User: The target is the iron-sulfur cluster assembly protein CyaY from Gammaproteobacteria.

Target sequence: MTDSEYAQLADNTLFAIEEAVENCSVDIDYENNGGILTLTFANMSKIVINRQPPVQQLWVASKLGGFHFNYVAGQWVSDDKQATELFTVLSQLCSAQACEPVTLTSP

Starting minibinder sequence: RRRRRRRPYTAVELLLREWMRLPAREFLEEARRLLEEEGGRLSADDLILLVAAIKAAKSNYAPGIYPEEFEELEREAEAALEAAQ

The predicted pose of the binder on its target:
């Protein structure tokens, strides 16, 4: 994937996460600072989604753990043994940090 | 959309908001100051933000701008985060 294709894909993905957060039933604050997307929960805990251009990955980090995602066959998939899809991981982290069920859906 | 506004921003939160506007030297100095002076007092959430800012700045300032300092700073910040989790 070219650097330009990665940049557009990653930015579109961050925008999709923002939309999913806007559309979920839970009040989650978000802010994007130059491609660093920060989610803040009512308990003030955070999830960060950050671009990693040199390796063409997305990094997702919280106090519950960190995940790197590769774009494979049209999906962002974690590079661990579970190979979990990005919005599934985000839903799990958001549910834990919101202390209630959260489902983030990819458009 | 509602935001919580009762708590002032931490120094790391301010850096995350300003990082794109700082020259590389100033970013390195502020990030290192935060890590060295407040590293043991930074929350896991603040350390996550600091690592994110360092990774973003490293990519943004183009290859060759203080590359060893950015790598060392990133390693130290990641180690601090690991210890705090």
């Amino acid at each position: 994937m070219t650097d330009s294709e990665y940049a557009q894909l990653a930015d579109n993905t961050l925008f999709a996460i923002e939309e999913a957060v806007e559309n979920c039933s839970v009040d989650i604050d978000y802010e994007n600072n130059g491609g660093i997307l920060t989610l803040t929960f009512a308990n003030m805990s955070k999830i960060v989604i950050n671009r990693q251009p040199p390796v063409q990955q997305l990094w997702v980090a919280s106090k519950l753990g960190g995940f790197h995602f590769n774009y494979v066959a049209g999906q962002w998939v974690s590079d661990d043994k579970q190979a979990t899809e990005l919005f599934t991981v985000l839903s799990q982290l958001c549910s834990a940090q919101a202390c209630e069920p959260v489902t983030l859906t990819s458009p | 959309r509602r935001r919580r506004r009762r708590r002032p921003y931490t120094a790391v939160e301010l850096l995350l908001r300003e990082w794109m506007r700082l020259p590389a030297r100033e970013f390195l100095e502020e990030a290192r100051r935060l890590l060295e002076e407040e590293g043991g007092r930074l929350s896991a959430d603040d350390l996550i933000l600091l690592v994110a800012a360092i990774k973003a700045a490293k990519s943004n300032y183009a290859p060759g701008i203080y590359p060893e300092e950015f790598e060392e700073l990133e390693r130290e910040a990641e180690a601090a985060l690991e210890a705090a989790q």

All structures and outcomes here are computed predictions about the binding interface, not measurements.

Binder S59, in helix 3, rests against target P53. Should the S59→T candidate bind worse than the starting design, our reference?

Advisor: No, it should bind about the same, so the reference stays. Threonine reaches target P54 as well as P53, but that extra contact appears to add little.

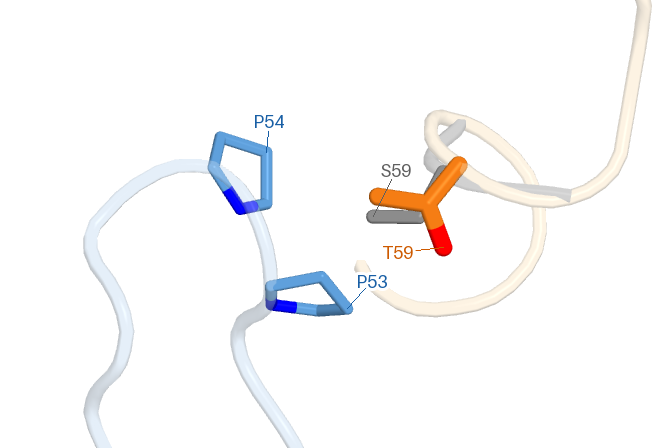
S59→T beside target P53 and P54, with the old side chain gray, the new one orange and target residues blue. In every panel, a dashed line is a polar contact in that particular model; the text goes by what most predictions agree on, which may be fewer bonds.

User: Binder V12, in helix 1, has no steady target contact, while K55, in helix 3, lies against target W59. Is binding increased, decreased or unchanged by V12→L with K55→N?

Advisor: Decreased, in the prediction. L12 still makes no steady contact, N55 trades W59 for a hydrogen bond to target N50, and binder E13 loses its salt bridge to target K46. Lysine's long chain may cover the tryptophan ring better, but either swap could be responsible.

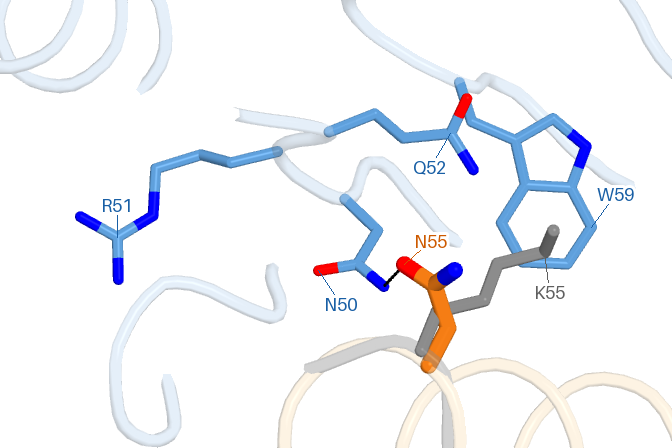
K55→N with target N50, R51, Q52 and W59.

User: Binder R3, in the N-terminal loop, forms a salt bridge with target D29. Binder D45, in helix 3, contacts target S45 and K46 and hydrogen-bonds to the K46 backbone. Does R3→K with D45→Y damage the interface?

Advisor: Yes, binding likely suffers greatly. The candidate cannot be placed reliably on the target, so its contacts are unknown. A bulky, neutral tyrosine may fit poorly in aspartate's place, though the pair doesn't isolate that.

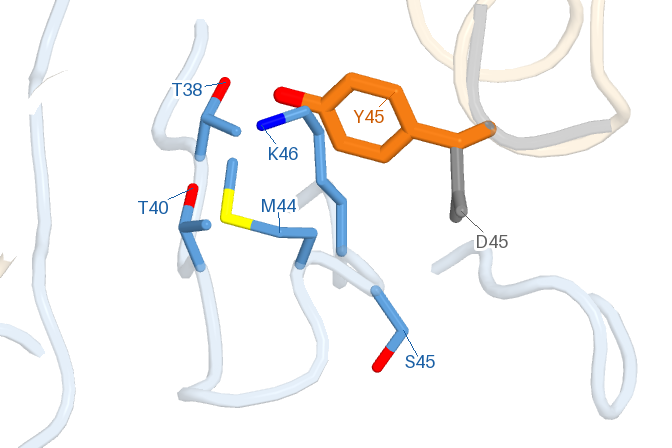
D45→Y laid onto the reference pose, near target M44, S45 and K46.

User: Binder R2, in the same loop, only grazes target D29. What happens if we go with R2→S?

Advisor: Nothing really; predicted binding is roughly unchanged. Serine grazes D29 too, suggesting that the arginine contributes little.

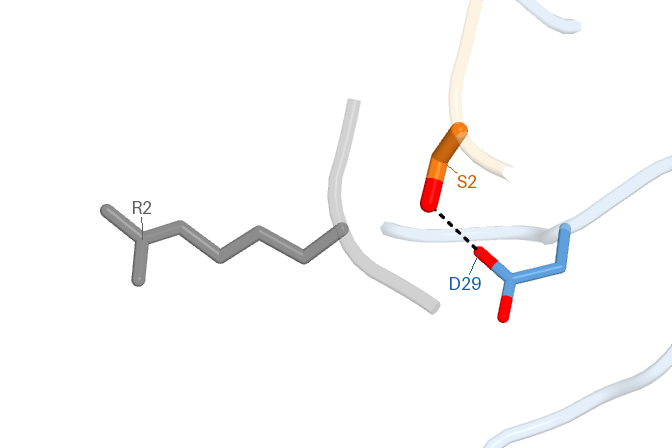
R2→S near target D29, with the old binder laid onto the new pose.

User: Binder L16, in helix 1, sits against target N33 and I36. What's the likely effect of L16→A?

Advisor: Likely a gain in binding, and this candidate becomes the reference. Alanine only brushes N33 and I36, but binder E13 and R17 now nestle against their salt-bridge partners, target K46 and E31. Binder R3 loses its packing against target D29. Trimming the leucine may let helix 1 settle more comfortably on the target's strands.

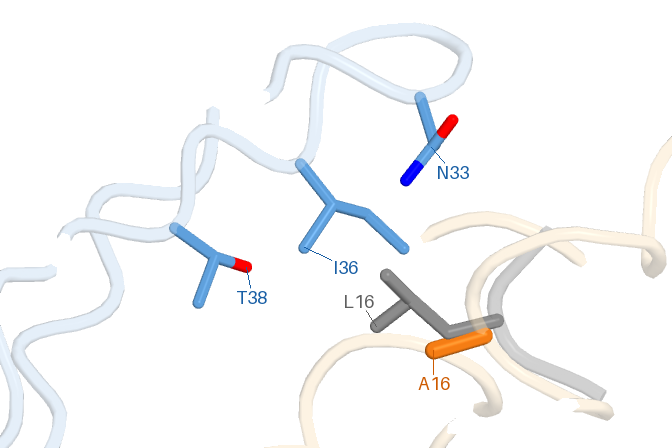
L16→A with target N33, I36 and T38.

User: Binder loop residue R7 touches target M44 and lies near the like charge of target K46. Which direction does binding move with R7→Y?

Advisor: Nowhere; the prediction stays flat. Tyrosine keeps the M44 contact and removes the charge, so that repulsion probably costs little.

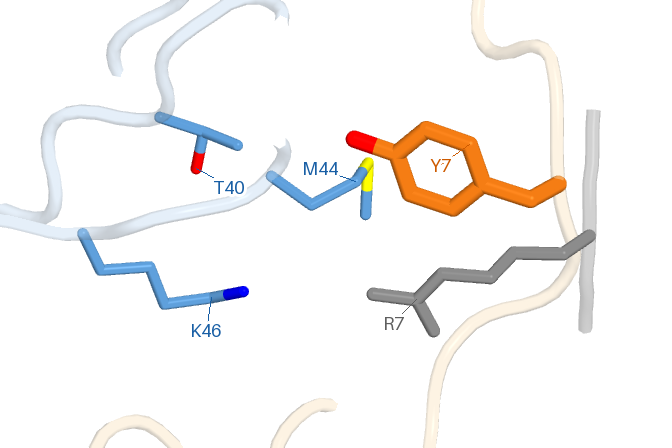
R7→Y with target T40, M44 and K46.

User: Binder R5, also in the loop, has no steady target contact. Should R5→S bind worse than the reference?

Advisor: No, it is expected to bind about the same. Serine finds no steady partner either, which fits a position with little role at the interface.

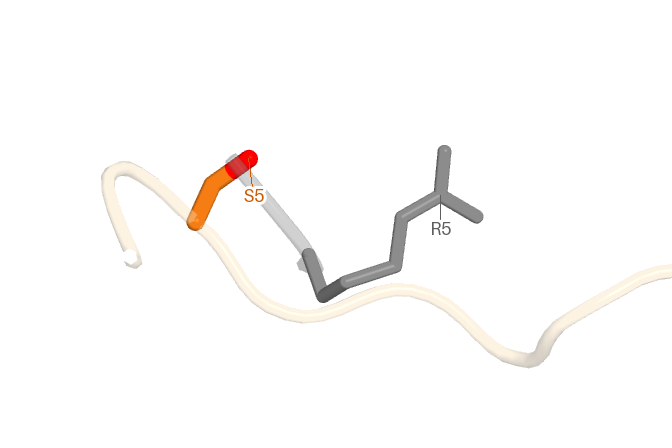
R5→S, with the old binder laid onto the new pose and no target residue close enough to draw.

User: Binder D45 still contacts target S45 and K46, with its hydrogen bond to the K46 backbone. How would you classify the effect of D45→N alone?

Advisor: Predicted binding is sharply decreased. Asparagine keeps those contacts and adds a hydrogen bond to the backbone of target M44, so the contacts don't explain the loss. Since the two side chains are so similar in shape, aspartate's negative charge may be what matters, near target lysines K46 and K63.

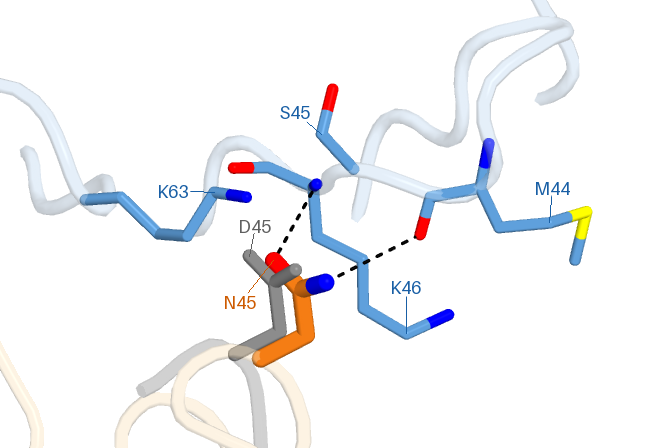
D45→N with target M44, S45, K46 and K63.

User: Binder L49, in helix 3, leans on target K46. Can you tell me whether L49→H damages the interface?

Advisor: Yes, binding likely suffers badly, and no trustworthy bound arrangement emerges. Leucine plausibly suits the hydrocarbon stretch of the lysine, where a polar, rigid ring would be a poor substitute.

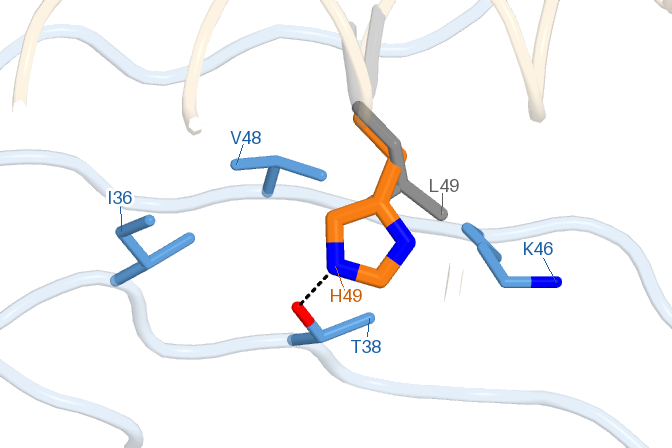
L49→H with target I36, T38, K46 and V48.

User: In the current reference, binder R2 forms a salt bridge with target D27. What happens with R2→I?

Advisor: Very little changes in predicted binding. Isoleucine has no steady target contact, so that salt bridge seems dispensable.

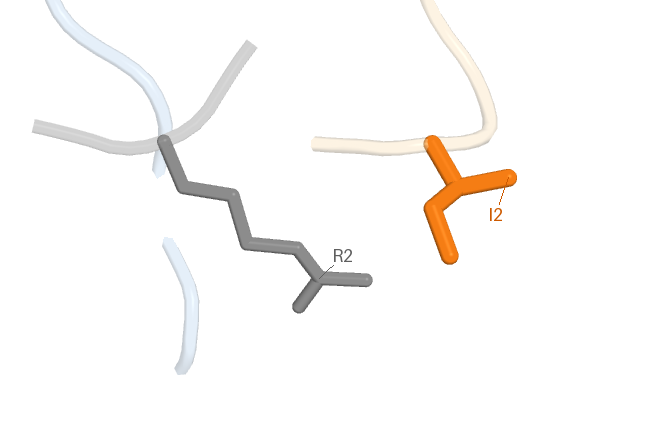
R2→I, with the old binder laid onto the new pose and no target residue near enough to show.

User: Binder I48, in helix 3, fits against target V48, A61 and S62, while binder D45 meets target S45 and K46. What's the likely effect of D45→E with I48→W?

Advisor: Likely a large loss in binding, with the binder's placement left uncertain. Glutamate keeps the charge but is longer, and tryptophan is far bulkier than isoleucine. Either or both could spoil a close fit.

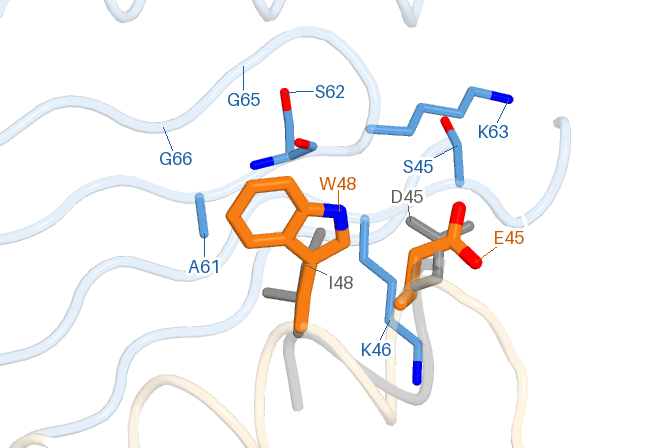
I48→W and D45→E near target S45, K46, A61, S62 and K63.

User: Back at binder R7, against target M44 and near K46, which way does binding move with R7→M?

Advisor: It stays level in the prediction. Methionine touches M44 just as arginine and tyrosine do, so this contact seems to accept quite different large side chains.

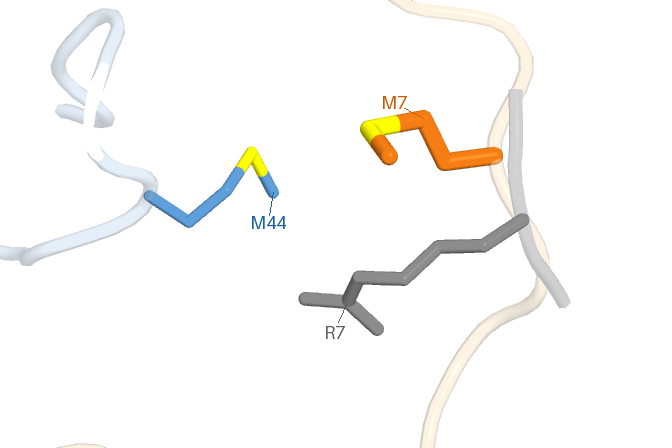
R7→M beside target M44, with the old binder laid onto the new pose.

User: Binder I48 contacts target V48, A61 and S62. Should a candidate with only I48→F bind worse than the reference?

Advisor: Yes, it should bind far worse. There is no dependable pose to read contacts from, but phenylalanine is also hydrophobic, so size and shape probably matter here. The patch may lack room for an aromatic ring, which would also fit the tryptophan candidate.

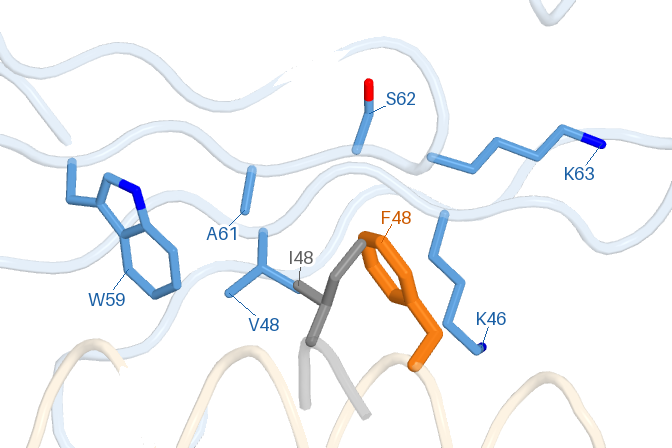
I48→F near target V48, W59, A61 and S62.

User: Binder A16 lightly brushes target N33 and I36, and binder K55 lies against target W59. Classify the effect of A16→H with K55→M.

Advisor: Computed binding is greatly decreased. H16 contacts target I36, and M55 contacts target Q52 and W59. However, binder E13 and R17 lose their packing against target K46 and E31, and binder W19 loses its hydrogen bond to the backbone of target N33. These losses all fall in helix 1, hinting that histidine displaces it, although the methionine may contribute.

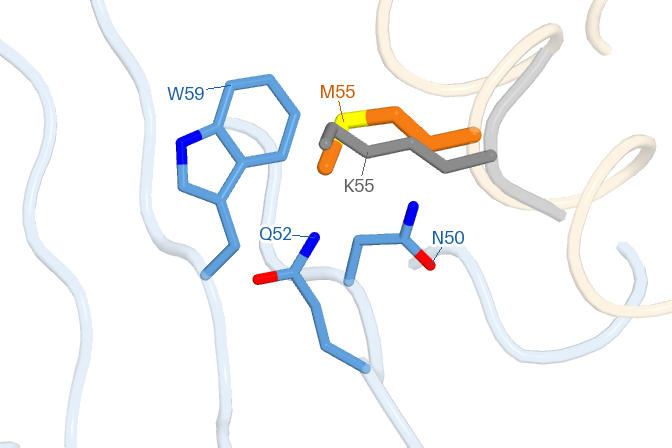
K55→M with target N50, Q52 and W59.

User: Binder A16 skims target N33 and I36, and binder S59 now only grazes target P53 and P54. What happens with A16→V plus S59→N?

Advisor: Predicted binding improves, and this candidate becomes the reference. V16 sits snugly against N33 and I36, and N59 against both prolines. Valine may fill the space alanine leaves without leucine's apparent crowding, while asparagine reaches farther than serine. Neither swap can be credited alone.

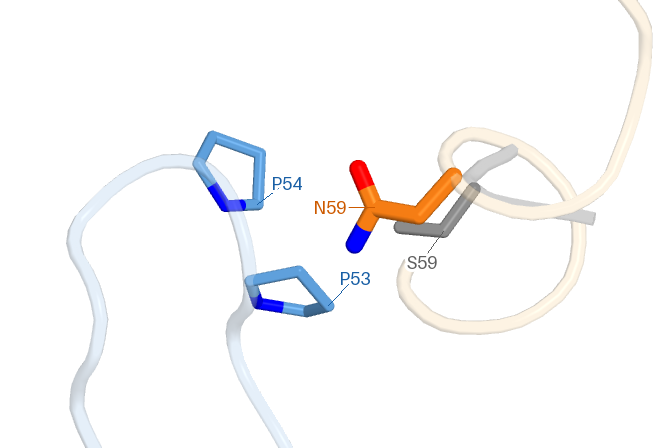
S59→N with target P53 and P54.

User: Binder L49 now contacts target T38, K46 and V48. Which direction does binding move with L49→I?

Advisor: Downward, by prediction. Isoleucine keeps K46 and V48 but loses T38, and binder A52 loses its packing against target N50. Branching closer to the backbone probably fits this surface less well, even at the same size.

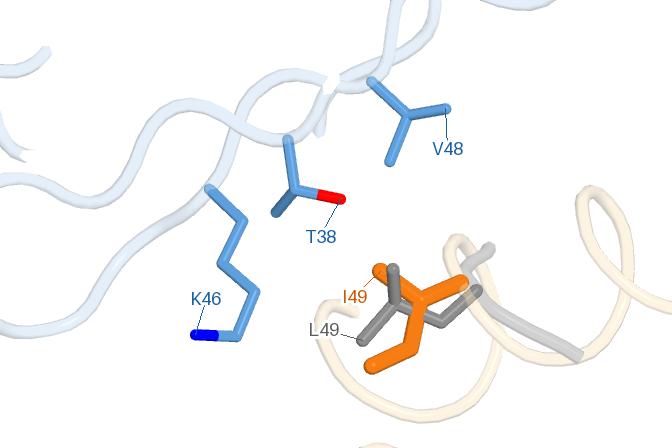
L49→I with target T38, K46 and V48.

User: Which design comes out best, and what does this target want from a binder?

Advisor: The best carries L16→V, reached by way of alanine, and S59→N. It is predicted to bind far better than the start, with a confidently modelled interface.

Final sequence: RRRRRRRPYTAVELLVREWMRLPAREFLEEARRLLEEEGGRLSADDLILLVAAIKAAKNNYAPGIYPEEFEELEREAEAALEAAQ

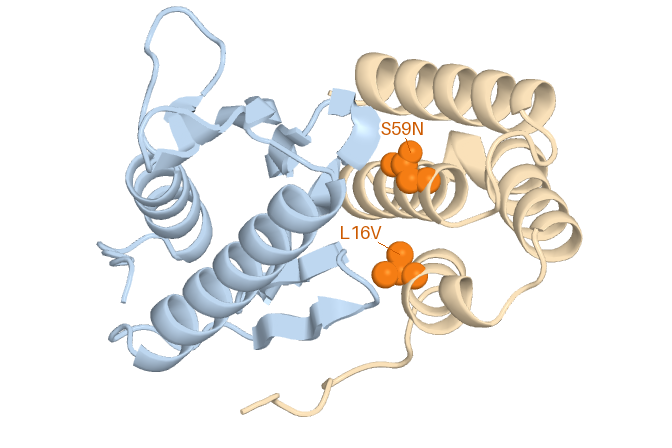
The whole final complex, with the target pale blue, the binder pale orange and side chains that differ from the start as orange spheres.

The predictions favor two helices fitted closely against the target's strands. In binder helix 3, they favor aspartate at 45 beside target K46, isoleucine at 48 against target V48, A61 and S62, and leucine at 49 across target T38, K46 and V48. Binder V51 and K55 cover target W59, and binder N59 meets the two prolines, though the evidence for K55 and N59 comes from paired swaps.

In helix 1, they favor a small nonpolar residue at 16, facing target N33 and I36. Around it, binder E13 and R17 form salt bridges with target K46 and E31, and binder W19 hydrogen-bonds to the target backbone, although no swap tests those positions.

The predictions are largely indifferent to the swaps at binder loop positions 2, 5 and 7. They argue against removing the charge at 45, putting an aromatic ring at 48, using a polar or differently branched side chain at 49 and, more tentatively, adding bulk beyond valine at 16.